Substitutions in an antibody Fv directed at a ParB N-terminal domain-containing protein

The target was a ParB N-terminal domain-containing protein from Rhodospirillales.

Target sequence: MKTIDIAIEEIYVPVKSKKNADDARVEAAAEGYIETGKIIPVRVRHDGKRYVLVNGVNRLAALKALGEETITAFLVRAVQH

Starting Fv, numbered sequentially along each chain: VH: EVQLQQSGAELVRPGALVKLSCKASGFTITRYNTHWVKQRPEQGLEWIGRINPKRGVVIYDPKFQGKASITADTSSNTAYLQLSSLTSEDTAVYYCARREVLSGRNAFAYWGQGTSVTVSS VL: DIQMTQSPASLSVSVGETVTITCRASENIDNRLAWYQQKQGKSPQLLVYAASNLADGVPSRFSGSGSGTQYSLKINSLQSEDFGNYYCQHSGNSLPLTFGGGTKLEIK

Here is the predicted structure of the unmutated complex.
């Protein structure tokens, strides 16, 4: 599956996904990224207007906290295939 | 026009400290990360690290931890690279650079002119 | 770290010839590859982004190609102003960011 790099400011985070954020997991993801230079790509979909986060709220929050400009993502199709 | 203007050449002694500057024009440094790159003739280009001036967050290549300190002054639109405990290995040209991230480019489209640092006894 | 292996280290060629420089990544980088030109005494300048897209103002005799771990920069009909150093770079979010060792292009 191909990945793309997306400006973090272009990703909409649904309210439900924000509720799943966990500070300890955010901190762990940030530490892992600093240590290894790698992070598992998040999953986004495009709804015709914007990128919408499907999976990876803690990883996205980690890169935001670290001040990254972009994040690597899998572009997935809508749930109804 | 986006420009990165770096400070002038430095001739310094081993063990000293030097602070290099990178003044941005044509954009505000709080909107983009500023990266620093070292170039020794036979070592090629080495990424040192970068700062997000808005958040104040710095990430370094581990090999430069303790050697390099990256800071920024948002009021003067200037990023800085400080090098400590200088040795002959630090003799190099140092560049600041900014990425272009629009349309998935994610590449160093903008470079300063470079600052030569010579460490000699 | 993603290592970038660039070859050849140097080339001596005549004006009008076609040159190919290669860059191999230690893992798949999904076209997150940039090419830079650096002339003597100057800073690097972006030539190619995302493996195959020319930066603004770059002559069409330059082209980038490749995928996965294997990438190339091609210069058709070499001009005298093309001599200098060329570097590939993995341009993704994997840190540290890394550059190829460089290719010195000398014109005979």
């Amino acid at each position: 599956m191909k990945t793309i790099d997306i400006a973090i400011e272009e990703i909409y985070v649904p309210v439900k996904s924000k509720k799943n954020a966990d500070d300890a997991r955010v901190e762990a993801a940030a530490e892992g990224y600093i240590e290894t230079g790698k992070i598992i790509p998040v999953r986004v979909r495009h709804d015709g207007k914007r990128y919408v986060l499907v999976n990876g709220v803690n990883r996205l929050a980690a890169l935001k906290a670290l001040g990254e400009e972009t994040i690597t993502a899998f572009l997935v199709r809508a749930v109804q295939h | 026009e986006v420009q990165l203007q770096q400070s002038g050449a430095e001739l310094v002694r081993p063990g000293a400290l030097v602070k290099l500057s990178c003044k941005a024009s044509g954009f505000t440094i709080t909107r983009y990360n500023t990266h620093w790159v070292k170039q020794r003739p036979e070592q090629g280009l080495e990424w040192i690290g970068r700062i997000n001036p808005k958040r104040g967050v710095v990430i370094y290549d581990p090999k430069f931890q303790g050697k390099a300190s990256i800071t920024a002054d948002t009021s003067s639109n200037t990023a800085y690279l400080q090098l400590s405990s200088l040795t002959s290995e630090d003799t190099a040209v140092y560049y600041c650079a900014r990425r272009e991230v629009l349309s998935g480019r994610n590449a160093f489209a903008y470079w300063g002119q470079g600052t030569s640092v010579t460490v000699s006894s | 770290d993603i290592q970038m292996t660039q070859s050849p280290a140097s080339l001596s060629v005549s004006v009008g010839e076609t040159v190919t420089i290669t860059c191999r990544a230690s893992e798949n980088i999904d076209n997150r590859l940039a090419w830079y030109q650096q002339k003597q005494g100057k800073s690097p300048q972006l030539l190619v982004y995302a493996a195959s897209n020319l930066a603004d103002g770059v002559p069409s005799r330059f082209s980038g190609s490749g995928s996965g771990t294997q990438y190339s920069l091609k210069i058709n009909s070499l001009q005298s102003e093309d001599f200098g150093n060329y570097y590939c770079q993995h341009s993704g979010n994997s840190l540290p960011l890394t550059f190829g060792g460089g290719t010195k292009l000398e014109i005979k």

All structures and changes in binding described here were predicted, not measured.

1. With heavy R50->S/R55->Q in place, predicted binding fell sharply. In CDR-H2 of the parent, R50 formed a salt bridge with target E68 and a hydrogen bond to the target L66 backbone, while R55 bonded to the target K64 backbone. The mutant could not be placed reliably. Shorter, neutral side chains probably lacked the reach and charge required, although their separate effects were unresolved.

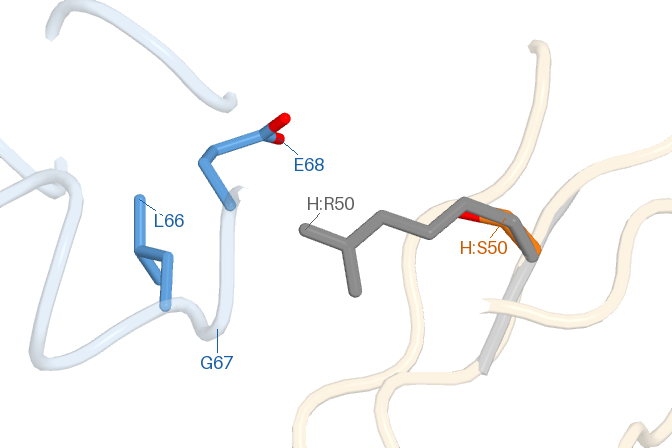
Heavy R50->S overlaid on the parent pose near target L66, G67 and E68, with the old side chain gray, the new one orange and target residues blue. Only one of the repeated predictions is pictured each time, with dashes for its possible hydrogen bonds; the discussion ignores those that don't recur across predictions.

2. Following heavy I59->V, the Fv was predicted to bind much more weakly. I59, in CDR-H2, had only grazed target L66 and E68, yet removing one methylene left no dependable model of the complex. Those faint contacts did not explain so large a loss.

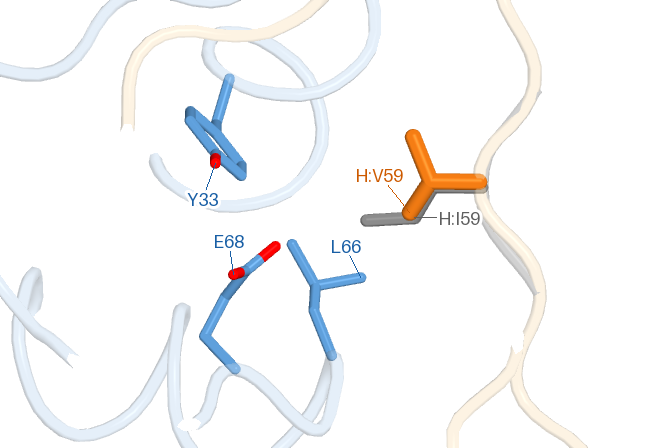
Heavy I59->V overlaid on the parent pose near target Y33, L66 and E68.

3. The mutant bearing heavy T30->V/L102->M engaged the target more tightly than the parent in the prediction, and became the new parent. Position 30, in CDR-H1, made no lasting contact before or after, and position 102, in CDR-H3, gained only a glancing one with target E10. Elsewhere, heavy N106 replaced light N93 in hydrogen bonding to the target T70 side chain, heavy R55 met target A65, and light R32 met target I4. The benefit may have been indirect, and neither substitution could be credited alone.

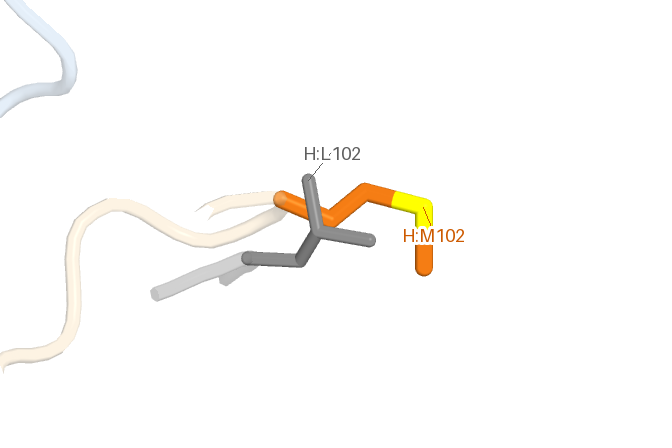
Heavy L102->M, with no target residue near enough to be drawn.

4. The mutant with heavy N52->Y/light E27->Y roughly matched the parent in predicted binding and was not kept. The tyrosines still lay against target G67 and K38, respectively, but the hydrogen bond to the G67 backbone and the salt bridge to K38 were gone. Heavy R55 also left target K64. Aromatic contact and a new bond from light N93 to target E68 may have compensated.

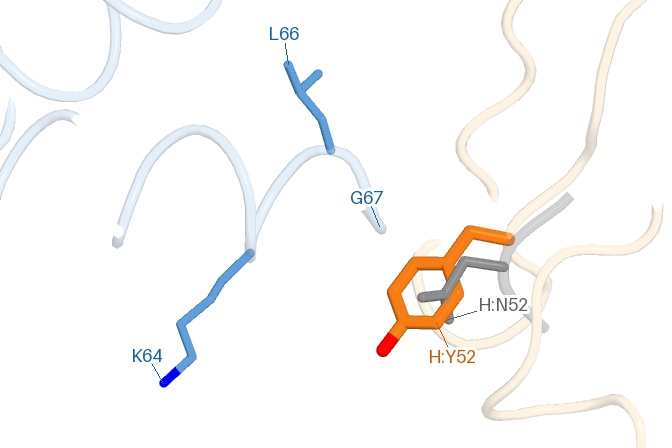
Heavy N52->Y with target K64, L66 and G67.

5. Of the parent and the heavy R55->K/light R32->W mutant, the better predicted binder was by far the parent. Light R32, in CDR-L1, had hydrogen bonded to target T3 and the I4 backbone and formed a salt bridge with target D5. Tryptophan could not supply that charge, and lysine offered fewer donors than R55 for the target K64 backbone. Either might have mattered, but no trustworthy structure emerged.

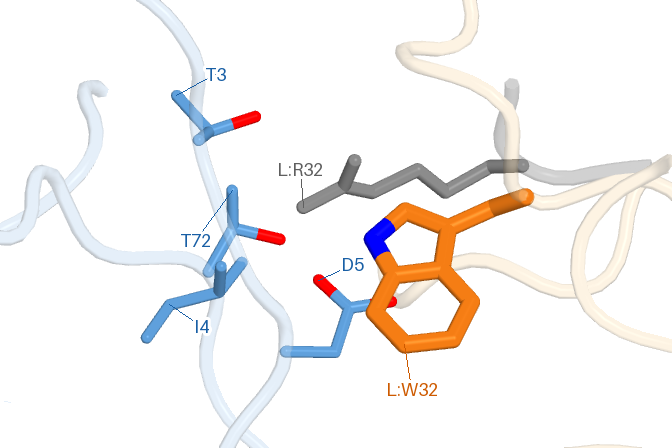
Light R32->W overlaid on the parent pose near target T3, I4, D5 and T72.

6. With heavy I59->W/light R32->H in place, computed binding fell. I59 had rested against target I34, which W59 only brushed. H32 hydrogen bonded to target T3 and D5 but lost the salt bridge and the backbone bonds, and heavy N106 lost its bond to target T70. Weaker charge pairing or a poorer hydrophobic fit could have been responsible.

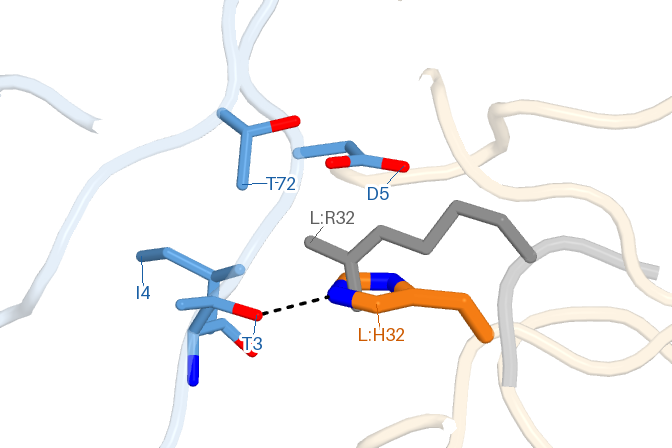
Light R32->H with target T3, I4, D5 and T72.

7. Following heavy N106->W, the Fv was expected to bind far more weakly. The CDR-H3 asparagine had lain against target T70 and hydrogen bonded to it. The mutant had no well-defined binding mode, suggesting that a broad, rigid indole fitted poorly beside this polar strand.

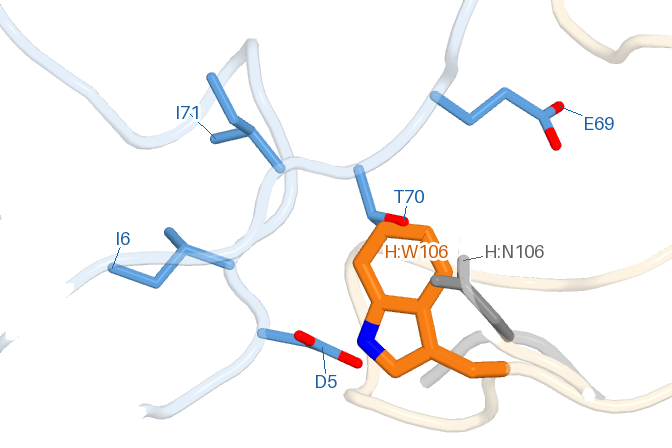
Heavy N106->W overlaid on the parent pose near target D5, I6, E69, T70 and I71.

8. The mutant bearing light L95->W was predicted to engage the target about as tightly as the parent. This CDR-L3 position kept its contact with target Y33 and exchanged a backbone hydrogen bond with target G37 for a bond to target E68. Heavy R99 gained a salt bridge to target E69, while heavy N106 left target T70. Gains and losses apparently balanced, and leucine was retained.

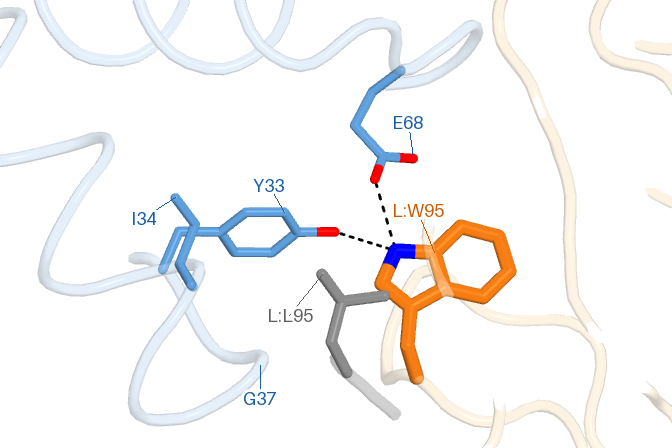
Light L95->W with target Y33, I34, G37 and E68.

9. The mutant with heavy N106->R approximately equalled the parent in computed binding. Arginine kept the bond to target T70, reached target T72 and the I71 backbone, and formed a salt bridge with target D5. However, light R32 lost close contact with target I4 and D5, and light N93 lost its bond to the T70 backbone. The long side chain seemed to gain at its neighbours' expense, and was not adopted.

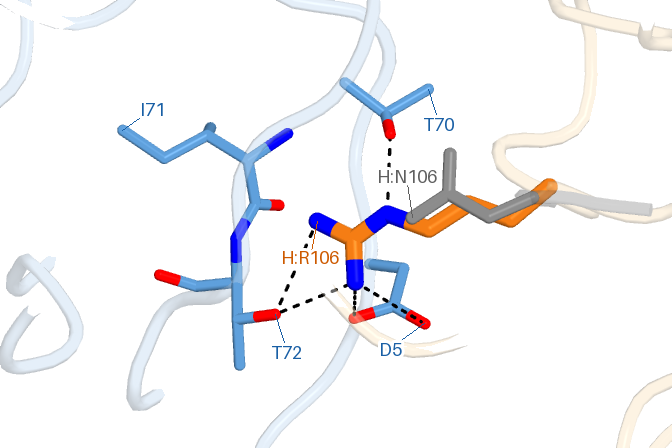
Heavy N106->R with target D5, T70, I71 and T72.

10. Between the parent and the heavy N106->L/light R32->Y mutant, the prediction strongly favoured the parent. Leucine could not hydrogen bond to target T70, and tyrosine could not form a salt bridge with target D5. The complex was too uncertain to interpret, but stripping polar partners from both strands was a plausible cause.

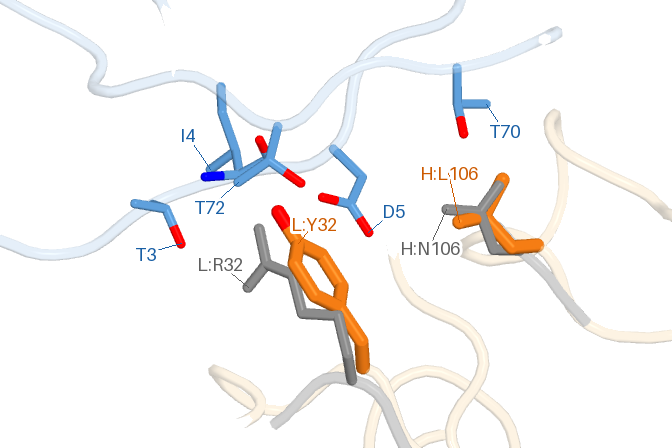
Heavy N106->L/light R32->Y overlaid on the parent pose near target T3, I4, D5, T70 and T72.

11. With heavy R99->Y in place, predicted binding declined. Both side chains at this CDR-H3 position merely skimmed target E69, so direct contacts did not account for the result. Arginine may have provided longer-range attraction to the acidic E68–E69 loop of the target.

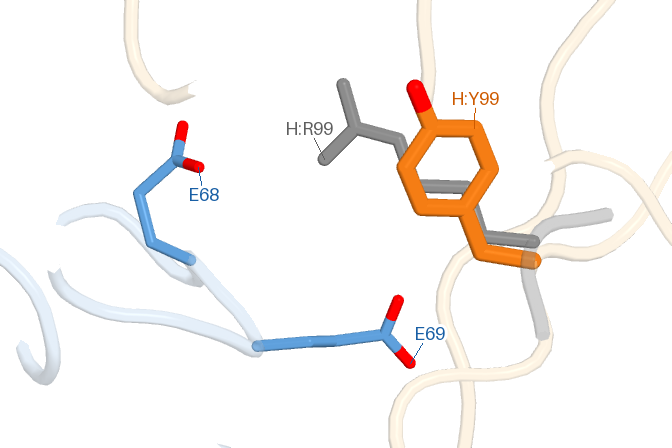
Heavy R99->Y with target E68 and E69.

12. Following heavy R50->M, modelled binding was much weaker, and no credible complex was obtained. Methionine kept a long, flexible chain but could neither pair with target E68 nor donate a hydrogen bond to the target L66 backbone. Together with mutant 1, this suggested that the position depended on the guanidinium group rather than length alone.

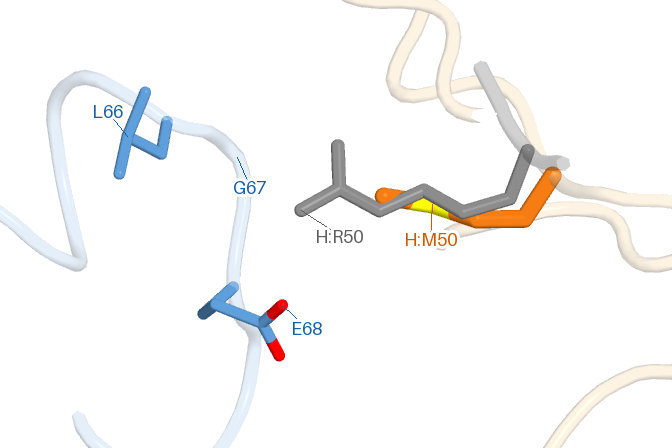
Heavy R50->M overlaid on the parent pose near target L66, G67 and E68.

13. The mutant bearing heavy N33->E was expected to engage the target less tightly than the parent. N33, in CDR-H1, had hydrogen bonded to the target G67 backbone and, through its own backbone, to target E69. Glutamate lost these bonds and put a negative charge near target E68. The Fv shifted, probably through repulsion, and heavy R50 and R55 lost their bonds to the target backbone.

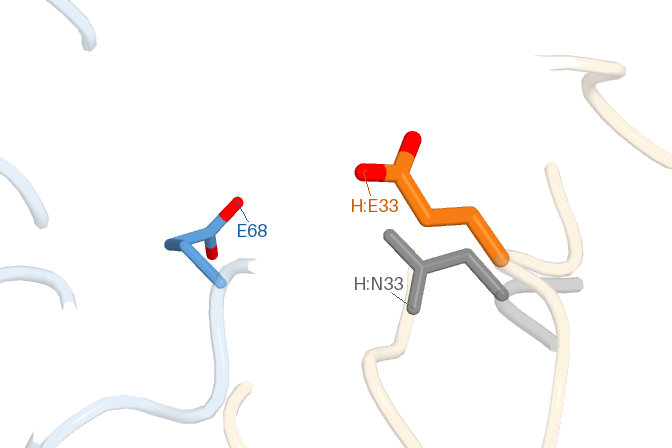
Heavy N33->E near target E68, with the parent overlaid on the mutant's pose.

14. The mutant with heavy Y32->P outbound the parent in the prediction and replaced it. Tyrosine and proline alike made only marginal contact with target E69. Elsewhere, heavy S103 gained hydrogen bonds to target E10 and the A7 backbone, and light D30 to the target T3 backbone, while light N93 lost one to the target T72 backbone. Proline may have acted by constraining CDR-H1 beside N33.

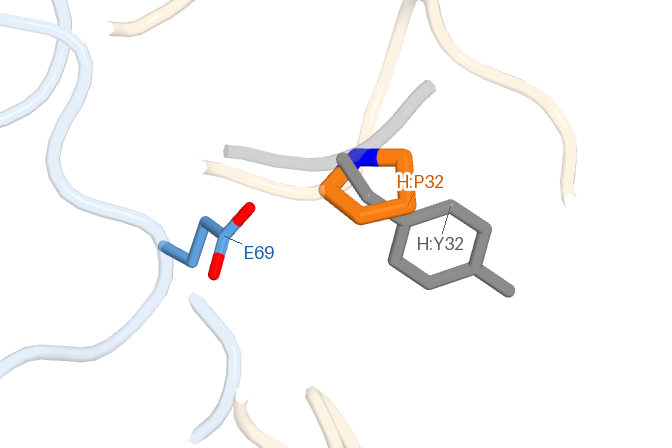
Heavy Y32->P with target E69.

15. Of the parent and the light S94->E mutant, neither was clearly the better predicted binder, so serine stayed. In CDR-L3, a hydrogen bond to target K38 became a salt bridge. That lysine had already been paired with light E27, and the cost of desolvating another carboxylate may have cancelled any gain.

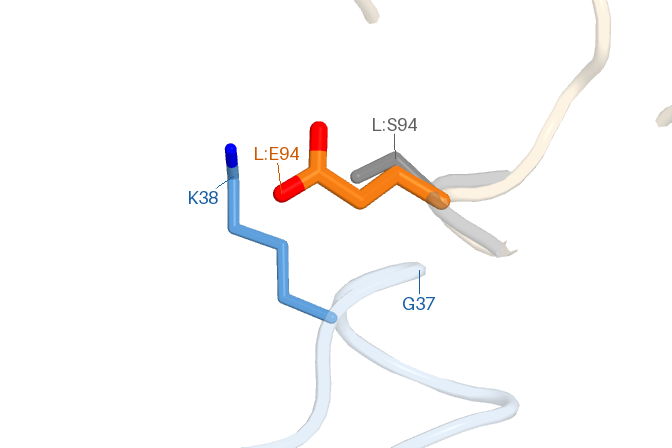
Light S94->E with target G37 and K38.

16. With heavy N106->Q in place, predicted binding rose, and the substitution was kept. In this parent, N106 hydrogen bonded to target D5 and T70. Glutamine preserved those bonds and also fitted closely against D5. Heavy R105 gained a bond to the target T3 backbone, although the bonds that heavy S103 and light D30 had gained in mutant 14 disappeared. The extra methylene probably improved the fit without the bulk of tryptophan or the overreach of arginine.

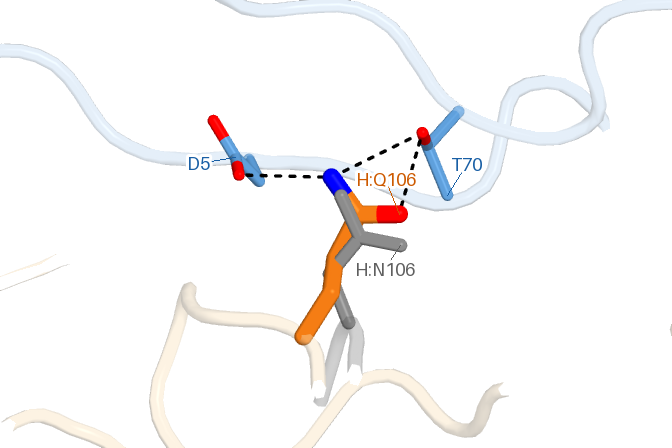
Heavy N106->Q with target D5 and T70.

The best design carried heavy T30->V/Y32->P/L102->M/N106->Q and an unchanged light chain. It was predicted to bind far better than the starting Fv, with a confidently modelled interface.

Final Fv: VH: EVQLQQSGAELVRPGALVKLSCKASGFTIVRPNTHWVKQRPEQGLEWIGRINPKRGVVIYDPKFQGKASITADTSSNTAYLQLSSLTSEDTAVYYCARREVMSGRQAFAYWGQGTSVTVSS VL: DIQMTQSPASLSVSVGETVTITCRASENIDNRLAWYQQKQGKSPQLLVYAASNLADGVPSRFSGSGSGTQYSLKINSLQSEDFGNYYCQHSGNSLPLTFGGGTKLEIK

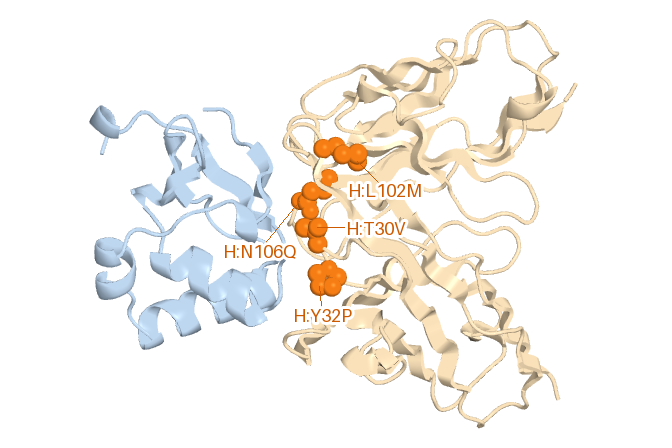
The final complex, with the target pale blue, the Fv pale orange and side chains differing from the start as orange spheres.

The predictions favoured hydrogen-bond donors and positive charge facing target K64–E69. Heavy R50 supplied both, heavy N33 supplied a neutral amide, and arginine was preferred to tyrosine at heavy 99. At target D5 and T70, they favoured glutamine at heavy 106. Light R32 and heavy R55 also appeared worth preserving, although each was changed only alongside another substitution. Among the hydrophobic contacts, heavy 59 did best as isoleucine near target I34, while light 95 accepted leucine or tryptophan against target Y33.

The predictions argued against an acid at heavy 33, loss of charge at heavy 50 and a bulky aromatic at heavy 106. Extra salt bridges brought no clear benefit, whereas heavy P32 and the V30/M102 pair were favoured despite making little direct contact when introduced.